The target was a HEAT repeat domain-containing protein from Bacteroidales.

Target sequence: MTTLIDYDKLNSANPQEKYGCAKVLIRIAQENPLLLYPDFPLWSEMLEHANNILKWTAIDLIGYLSAIDTENKINDLFPVLRTLLHGGQLITCNHAIFTFGLIGKNKPEYTRQVIDELLAIQNDTFDTDECKAIATGKVLDVFKSYGPNLRDTPEVLAFVREATSSRRDSTKKKAESLLKKIVNNDPTSR

Starting minibinder sequence: SEEEEERERRLAKRYARLMIELARQAKTASGEEREALKKELRKAFHKLYAGFIDSPFDIPEIIVQAMIEALAEGKDDGSIDLDFVFE

In silico complex, binder last:
């Protein structure tokens, strides 16, 4: 498999080169993910990178690659993705929420599993109540993107109702807006 | 808007300066003091993140760029490693 991207920059001692490369990879994943798919093992390996910026980059890359994962390579990543989702590290968790959300949207065979994993955040321990409220807000964003089909999922409705009591104003407002669309049978949800 | 983006970049720069200073102090500290400074560094990072979480902008890019700019402004002597900051 031939790559056109100089991945060696991810190892550069120069921050502009290292983090510039990470930014370029995200842009390619968004615009032309087939260019990155042949190197899927590299992106998988980066999910456990000691540098958090590169680790978060890898999580996002997997999410974008889910749009074209015809070989279903993502199936083998659920154990590590669950660890990243439930590990109590807020920013890592939010990137995992984003990527689980894309997987559930792009690969319908996983939608129910994704919903169950995101609902399970309610049972996770975070450093603060505010961290948990932030993660809850990101889960609400994913559920909003899935649209009105979620009105038939009582567990999601219960999650949204609970979130309307959030002490974090932005999370509360997201929950109230989403609840209104679900309850009032609004046909548009995106 | 460009105005909202500029305000958020200014906020990111203020927190980046704080994070660099905490990292500088932690590099010369040991034991309990080092761990307390790393905890303060993580708290600053989380407060910055919380300020951007509802923003449409690429949060990691904004943070990384702010850190690079703050290192250049602070006359960094090469003692601060961003890998340490992002641990």

All structures and outcomes here were predicted by computer, and none was tested experimentally.

## Variant 1: positions 53 and 86

Replacing binder isoleucine 53 with glutamine and phenylalanine 86 with isoleucine was disfavored by the calculation. In the starting design, the binder's loop residue Ile53 lay against target Ile134 and Lys138, with a backbone hydrogen bond to the lysine. Binder Phe86, in helix 4, rested on target Tyr19 and Ile53 while its backbone bonded to target Asn52.

Glutamine is more polar than isoleucine, and isoleucine lacks the broad face of phenylalanine, so either replacement could have weakened the packing. The variant could not be placed reliably on the target, and the starting sequence remained the working design.

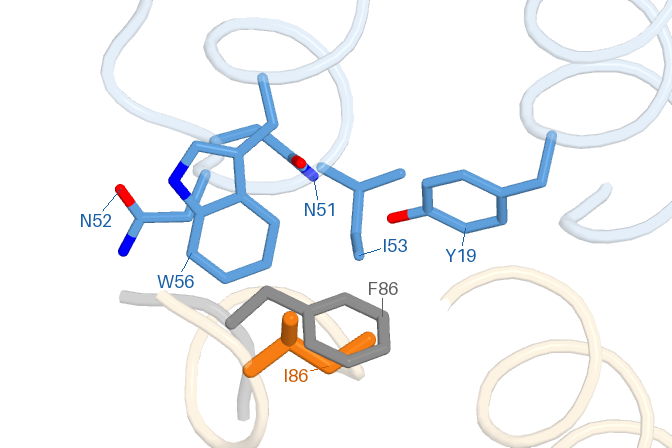
Phenylalanine 86 to isoleucine, overlaid on the earlier pose, with the old side chain gray, the new one orange and target residues including Tyr19, Asn52 and Ile53 blue. Only one of the repeated predictions is pictured each time, with dashes for its possible hydrogen bonds; the discussion ignores those that don't recur across predictions.

## Variant 2: positions 54 and 87

Computed binding went down with aspartate 54 to asparagine and glutamate 87 to glycine. Binder Asp54 had reached from a loop to form salt bridges with target Arg168 and Lys174 and a hydrogen bond with target Ser170. The binder's terminal Glu87 only grazed target Ala50 and Asn52.

Asparagine keeps roughly the shape of aspartate but loses its charge, making the salt bridges the likelier loss. With paired replacements and no dependable model of the complex, that remained an inference.

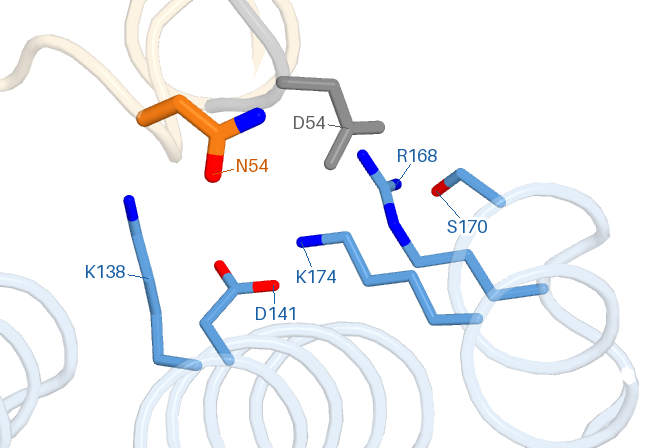
Aspartate 54 to asparagine, overlaid on the earlier pose near target Arg168, Ser170 and Lys174.

## Variant 3: positions 82 and 86

The calculation disfavored leucine 82 to phenylalanine combined with phenylalanine 86 to leucine. Both original helix 4 residues had touched target Tyr19, with Leu82 also meeting target Pro15 and Phe86 meeting target Ile53. The swap preserved composition yet left the binding arrangement uncertain, suggesting that the placement of bulk mattered as well as hydrophobicity.

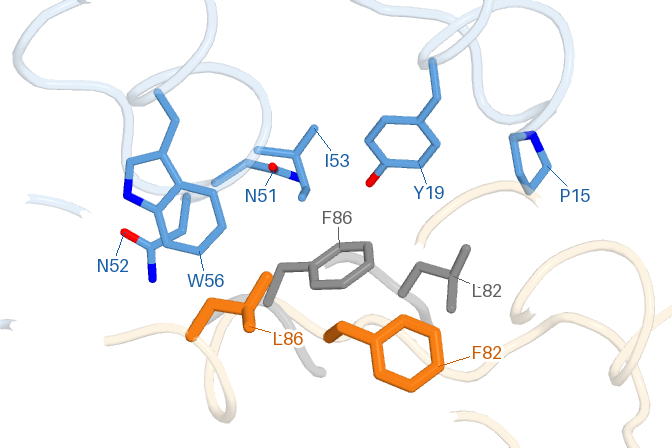
Leucine 82 to phenylalanine and phenylalanine 86 to leucine, overlaid on the earlier pose beside target Pro15, Tyr19 and Ile53.

## Variant 4: positions 61 and 80

With glutamate 61 to aspartate and isoleucine 80 to lysine, computed binding went down. Binder Glu61, in helix 3, had lain along target Lys23 and formed a salt bridge with it, whereas binder Ile80 sat in a loop without lasting target contact. The shorter aspartate may have reached the lysine less well, or the new charge at position 80 may have disturbed the loop. No trustworthy placement emerged to distinguish these ideas.

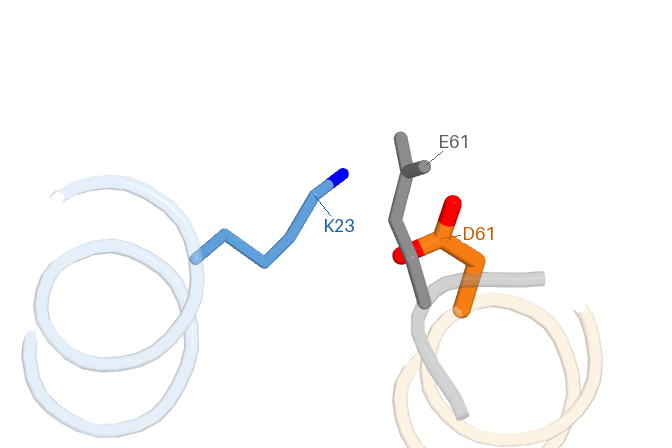
Glutamate 61 to aspartate, shown with target Lys23.

## Variant 5: positions 86 and 87

Phenylalanine 86 to leucine together with glutamate 87 to tyrosine was disfavored by the calculation. This removed the ring that had met target Tyr19 and Ile53 and added one at the binder's loosely engaged end. Again, the model did not settle on a reliable complex. Losing Phe86 was a plausible cause, although it had not been replaced alone.

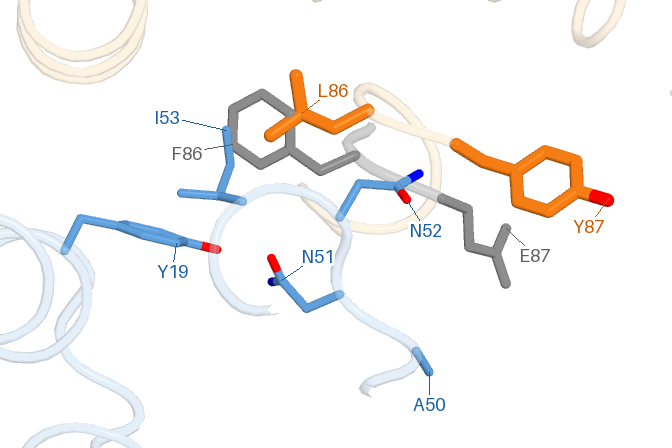
Phenylalanine 86 to leucine and glutamate 87 to tyrosine, overlaid on the earlier pose near target Tyr19, Ala50, Asn52 and Ile53.

## Variant 6: position 46

Histidine 46 to asparagine sent computed binding up sharply. In binder helix 2, His46 had leaned on target Ile91, while the smaller Asn46 met target Leu90 instead. Binder Arg42, a turn away, gained a salt bridge with target Asp127.

There were losses too: the binder's Ala50 backbone and Asp54 gave up hydrogen bonds to target Arg168 and Ser170, respectively, and binder Ile53 left target Ile134. Removing the ring may have let helix 2 sit well enough to outweigh them. This variant became the working design.

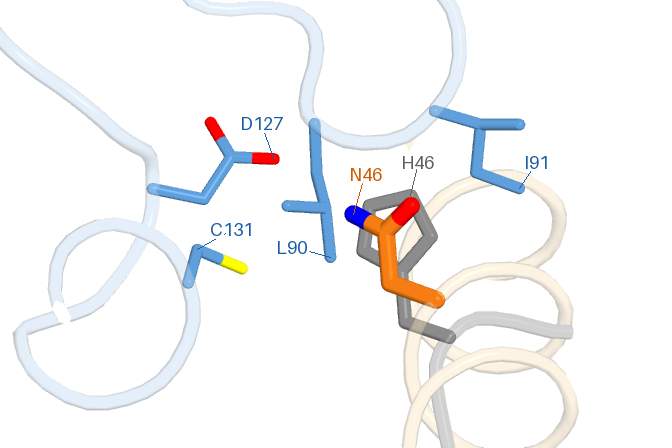
Histidine 46 to asparagine among target Leu90, Ile91, Asp127 and Cys131.

## Variant 7: positions 8 and 45

The calculation favored glutamate 8 to isoleucine with phenylalanine 45 to leucine. Binder position 8, in helix 1, had no persistent target contact before or after. In helix 2, Phe45 had touched target Trp56 and Ile91, and Leu45 kept only Ile91. Meanwhile, the hydrogen bonds from binder Ala50 and Asp54 to target Arg168 and Ser170 returned.

A smaller hydrophobic residue may have eased the fit of helix 2, though an effect of Ile8 on the binder's fold could not be excluded. Both replacements were carried forward.

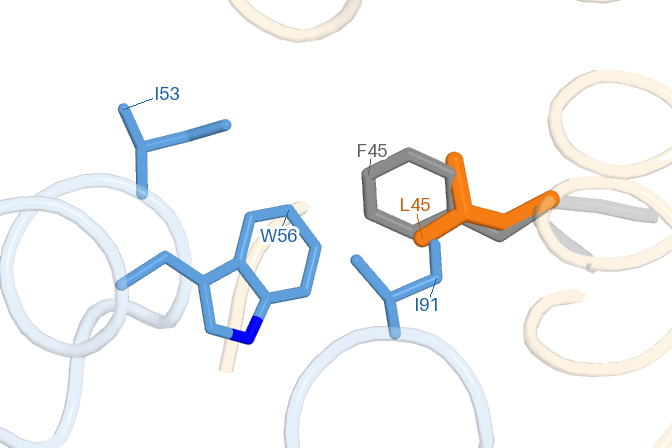
Phenylalanine 45 to leucine beside target Ile53, Trp56 and Ile91.

## Variant 8: position 64

Computed binding fell with valine 64 to glutamine. Both side chains reached from binder helix 3 to target Tyr19 and Ile53, but glutamine brought an amide to a largely nonpolar patch, where shedding water was probably costly. Binder Asp54 also lost its salt bridge to target Lys174. New contacts from binder Arg42 to target Gln89 and binder Asn46 to target Asp127 did not compensate, so valine stayed.

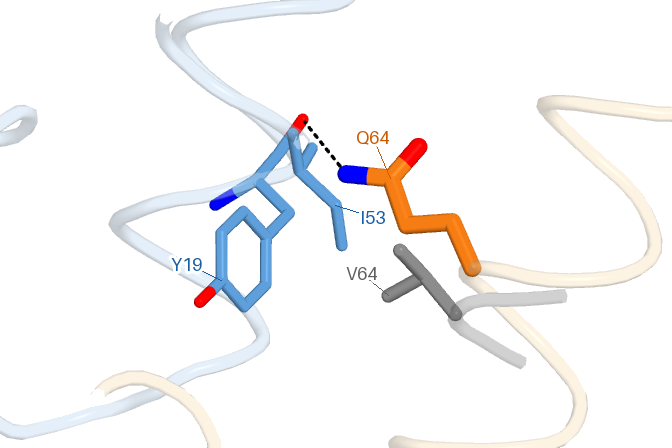
Valine 64 to glutamine, shown with target Tyr19 and Ile53.

## Variant 9: position 2

Glutamate 2 to aspartate left computed binding about the same. Neither residue engaged the target steadily from the start of binder helix 1, and the charge was conserved. Elsewhere, binder Arg42 gained a hydrogen bond to target Gln89 and binder Glu61 lost its packing against target Lys23. The replacement was not kept.

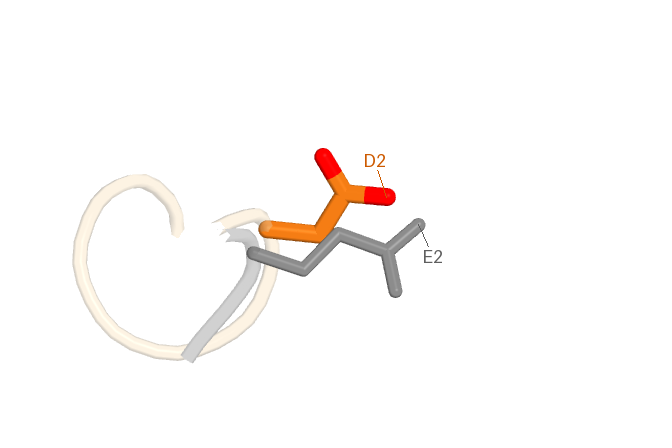
Glutamate 2 to aspartate, with no target residue near enough to show.

## Variant 10: position 42

The calculation was essentially indifferent to arginine 42 to glutamine. The binder lost its salt bridge with target Asp127, and Gln42 merely brushed target Asn52 and Gln89. Salt bridges can contribute little overall when both partners are otherwise well solvated, and this result suggested that the bridge was not the main benefit of Asn46. The working design retained arginine.

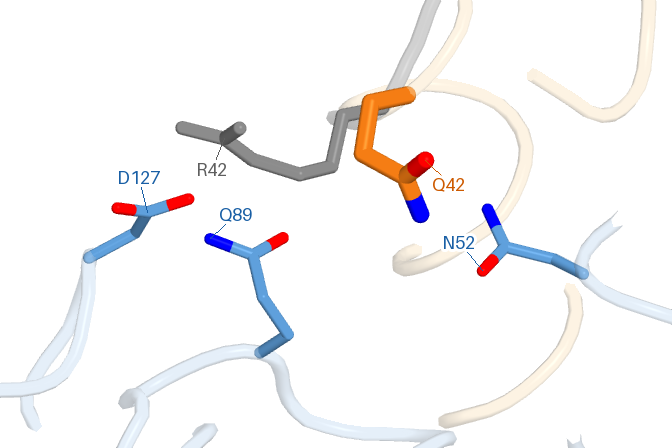
Arginine 42 to glutamine near target Asn52, Gln89 and Asp127.

## Variant 11: positions 25 and 50

With glutamine 25 to arginine and alanine 50 to glycine, computed binding went up. Binder position 25, in helix 1, made no sustained target contact in either form. Gly50, in helix 2, preserved the backbone hydrogen bond to target Arg168. The gains appeared farther away: binder Pro60 met target His95, while binder Ile68 gained packing and Asp83 a hydrogen bond with target Tyr19.

Removing a methyl group might have allowed closer seating, but the local contacts did not explain the result or separate the two replacements. Both entered the working design.

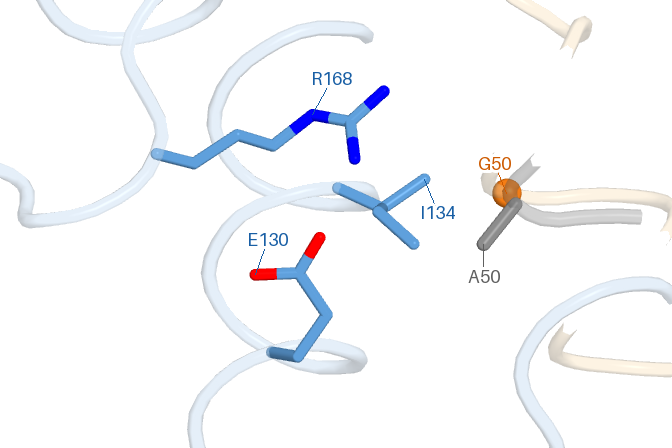
Alanine 50 to glycine beside target Glu130, Ile134 and Arg168.

## Variant 12: positions 82 and 83

Leucine 82 to alanine plus aspartate 83 to phenylalanine was strongly disfavored by the calculation. Binder Leu82 had rested against target Tyr19, and binder Asp83 had formed a salt bridge with target Lys18 and hydrogen bonds with target Tyr19 and Asn51. Neither new residue held a target contact.

The binder shifted, bringing its Ile80 onto target Pro15 and Tyr19, moving its Pro60 from target His95 to Trp56, and breaking the backbone-to-backbone bond between its Phe86 and target Asn52. Helix 4 had probably lost its anchoring, since alanine has little reach and phenylalanine cannot replace a carboxylate's polar interactions.

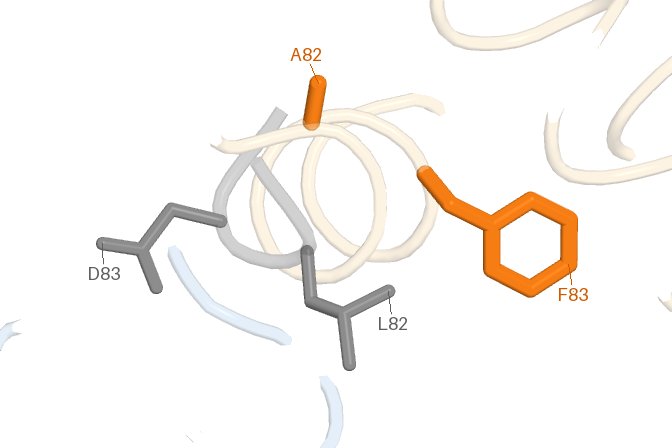
Leucine 82 to alanine and aspartate 83 to phenylalanine, with the old binder overlaid on the new pose and no target residue close enough to show.

## Variant 13: positions 45 and 86

Computed binding held roughly steady with leucine 45 to methionine and phenylalanine 86 to tyrosine. Binder Met45 kept the contact with target Ile91. Binder Tyr86 left target Ile53 to lie against Asn52, Trp56, Gln89 and Ile91, and hydrogen-bonded to the target backbone at Leu90 and Ile91.

Binder Asp81 also took over from Asp83 in bonding to target Lys18 and Tyr19. The rearrangement apparently traded one set of interactions for a comparable one, and neither replacement was adopted.

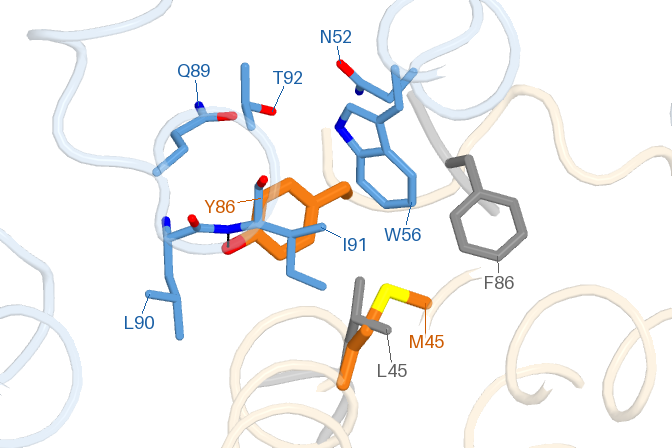
Leucine 45 to methionine and phenylalanine 86 to tyrosine, with the old binder overlaid on the new pose near target Asn52, Trp56, Leu90 and Ile91.

## Variant 14: positions 54 and 86

Aspartate 54 to leucine with phenylalanine 86 to isoleucine drove computed binding far down. Binder Leu54 kept none of the aspartate's links to target Arg168, Ser170 and Lys174. Binder Ile86 still touched target Ile53 but lost the backbone bonds to target Asn52.

Binder Pro60, Glu61 and Val64 also lost packing, while binder Pro56 and Phe57 found new contacts. Removing the acid beside a positively charged patch was a likely cause, consistent with variant 2, although Ile86 had also appeared in a disfavored pair.

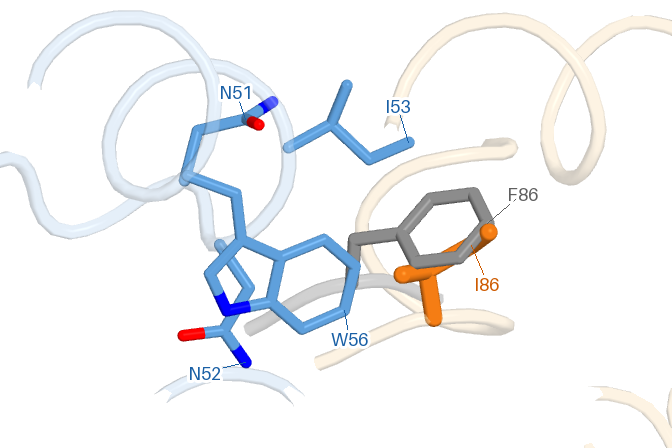
Phenylalanine 86 to isoleucine among target Asn51, Asn52, Ile53 and Trp56.

## Variant 15: position 68

The calculation disfavored isoleucine 68 to phenylalanine. From binder helix 3, the ring reached the same target residues as before: Pro15, Gln16 and Tyr19. However, binder Pro60 left target His95, and binder Glu87 lost a backbone hydrogen bond to target Asn52. The extra bulk found no new partner and may have nudged other parts of the interface apart.

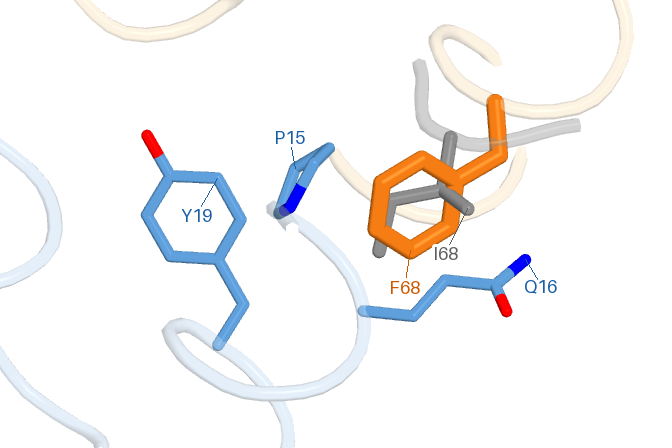
Isoleucine 68 to phenylalanine beside target Pro15, Gln16 and Tyr19.

## Variant 16: position 43

Lysine 43 to leucine made no appreciable difference to computed binding. Lys43, in binder helix 2, had lacked a regular target partner, whereas leucine touched target Asp127. A nonpolar contact with a charged residue probably offered little, and binder Asp83 lost its hydrogen bond to target Tyr19. The working design stayed as it was.

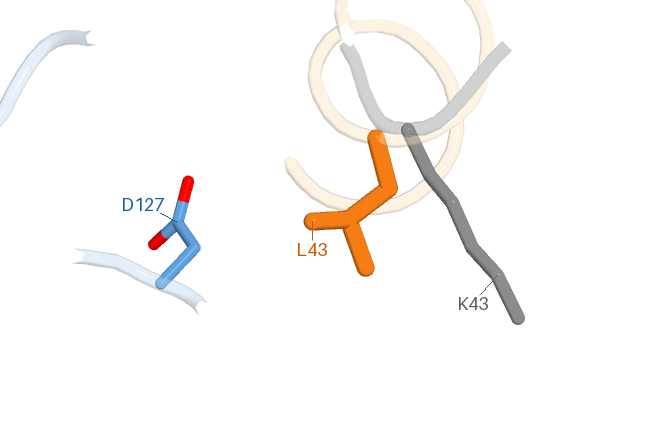
Lysine 43 to leucine, shown with target Asp127.

## What the predictions favored

The best design was variant 11, with computed binding far above the start. It carried glutamate 8 to isoleucine, glutamine 25 to arginine, phenylalanine 45 to leucine, histidine 46 to asparagine and alanine 50 to glycine.

Final sequence: SEEEEERIRRLAKRYARLMIELARRAKTASGEEREALKKELRKALNKLYGGFIDSPFDIPEIIVQAMIEALAEGKDDGSIDLDFVFE

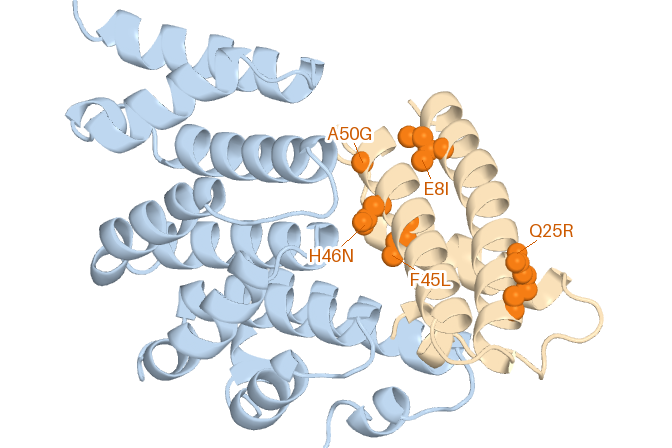
The whole final complex, with the target pale blue, the binder pale orange and side chains that differ from the start as orange spheres.

Against target Leu90 and Ile91, the predictions favored modest side chains at binder positions 45 and 46. Asn46 was the only gain traced to a single replacement, while Leu45 and the nearby Gly50 each arrived with a partner. Binder Tyr49 covered the same patch and hydrogen-bonded to target Asn94, but was never varied.

Around target Tyr19, the favored design used aliphatic residues at binder positions 64, 68 and 82, with Phe86 nearby and tyrosine tolerated there alongside Met45. Acids faced the target's positive charges: binder Asp54 at Arg168 and Lys174, Glu61 at Lys23, and Asp83 at Lys18. The replacements tried at binder positions 2, 42 and 43 mattered little.

The predictions argued directly against polar glutamine at binder position 64 and bulky phenylalanine at 68. On the less certain evidence of paired replacements, they also discouraged shortening Glu61, losing the aromatic ring at 86, and especially putting hydrophobic residues in place of Asp54 or Asp83.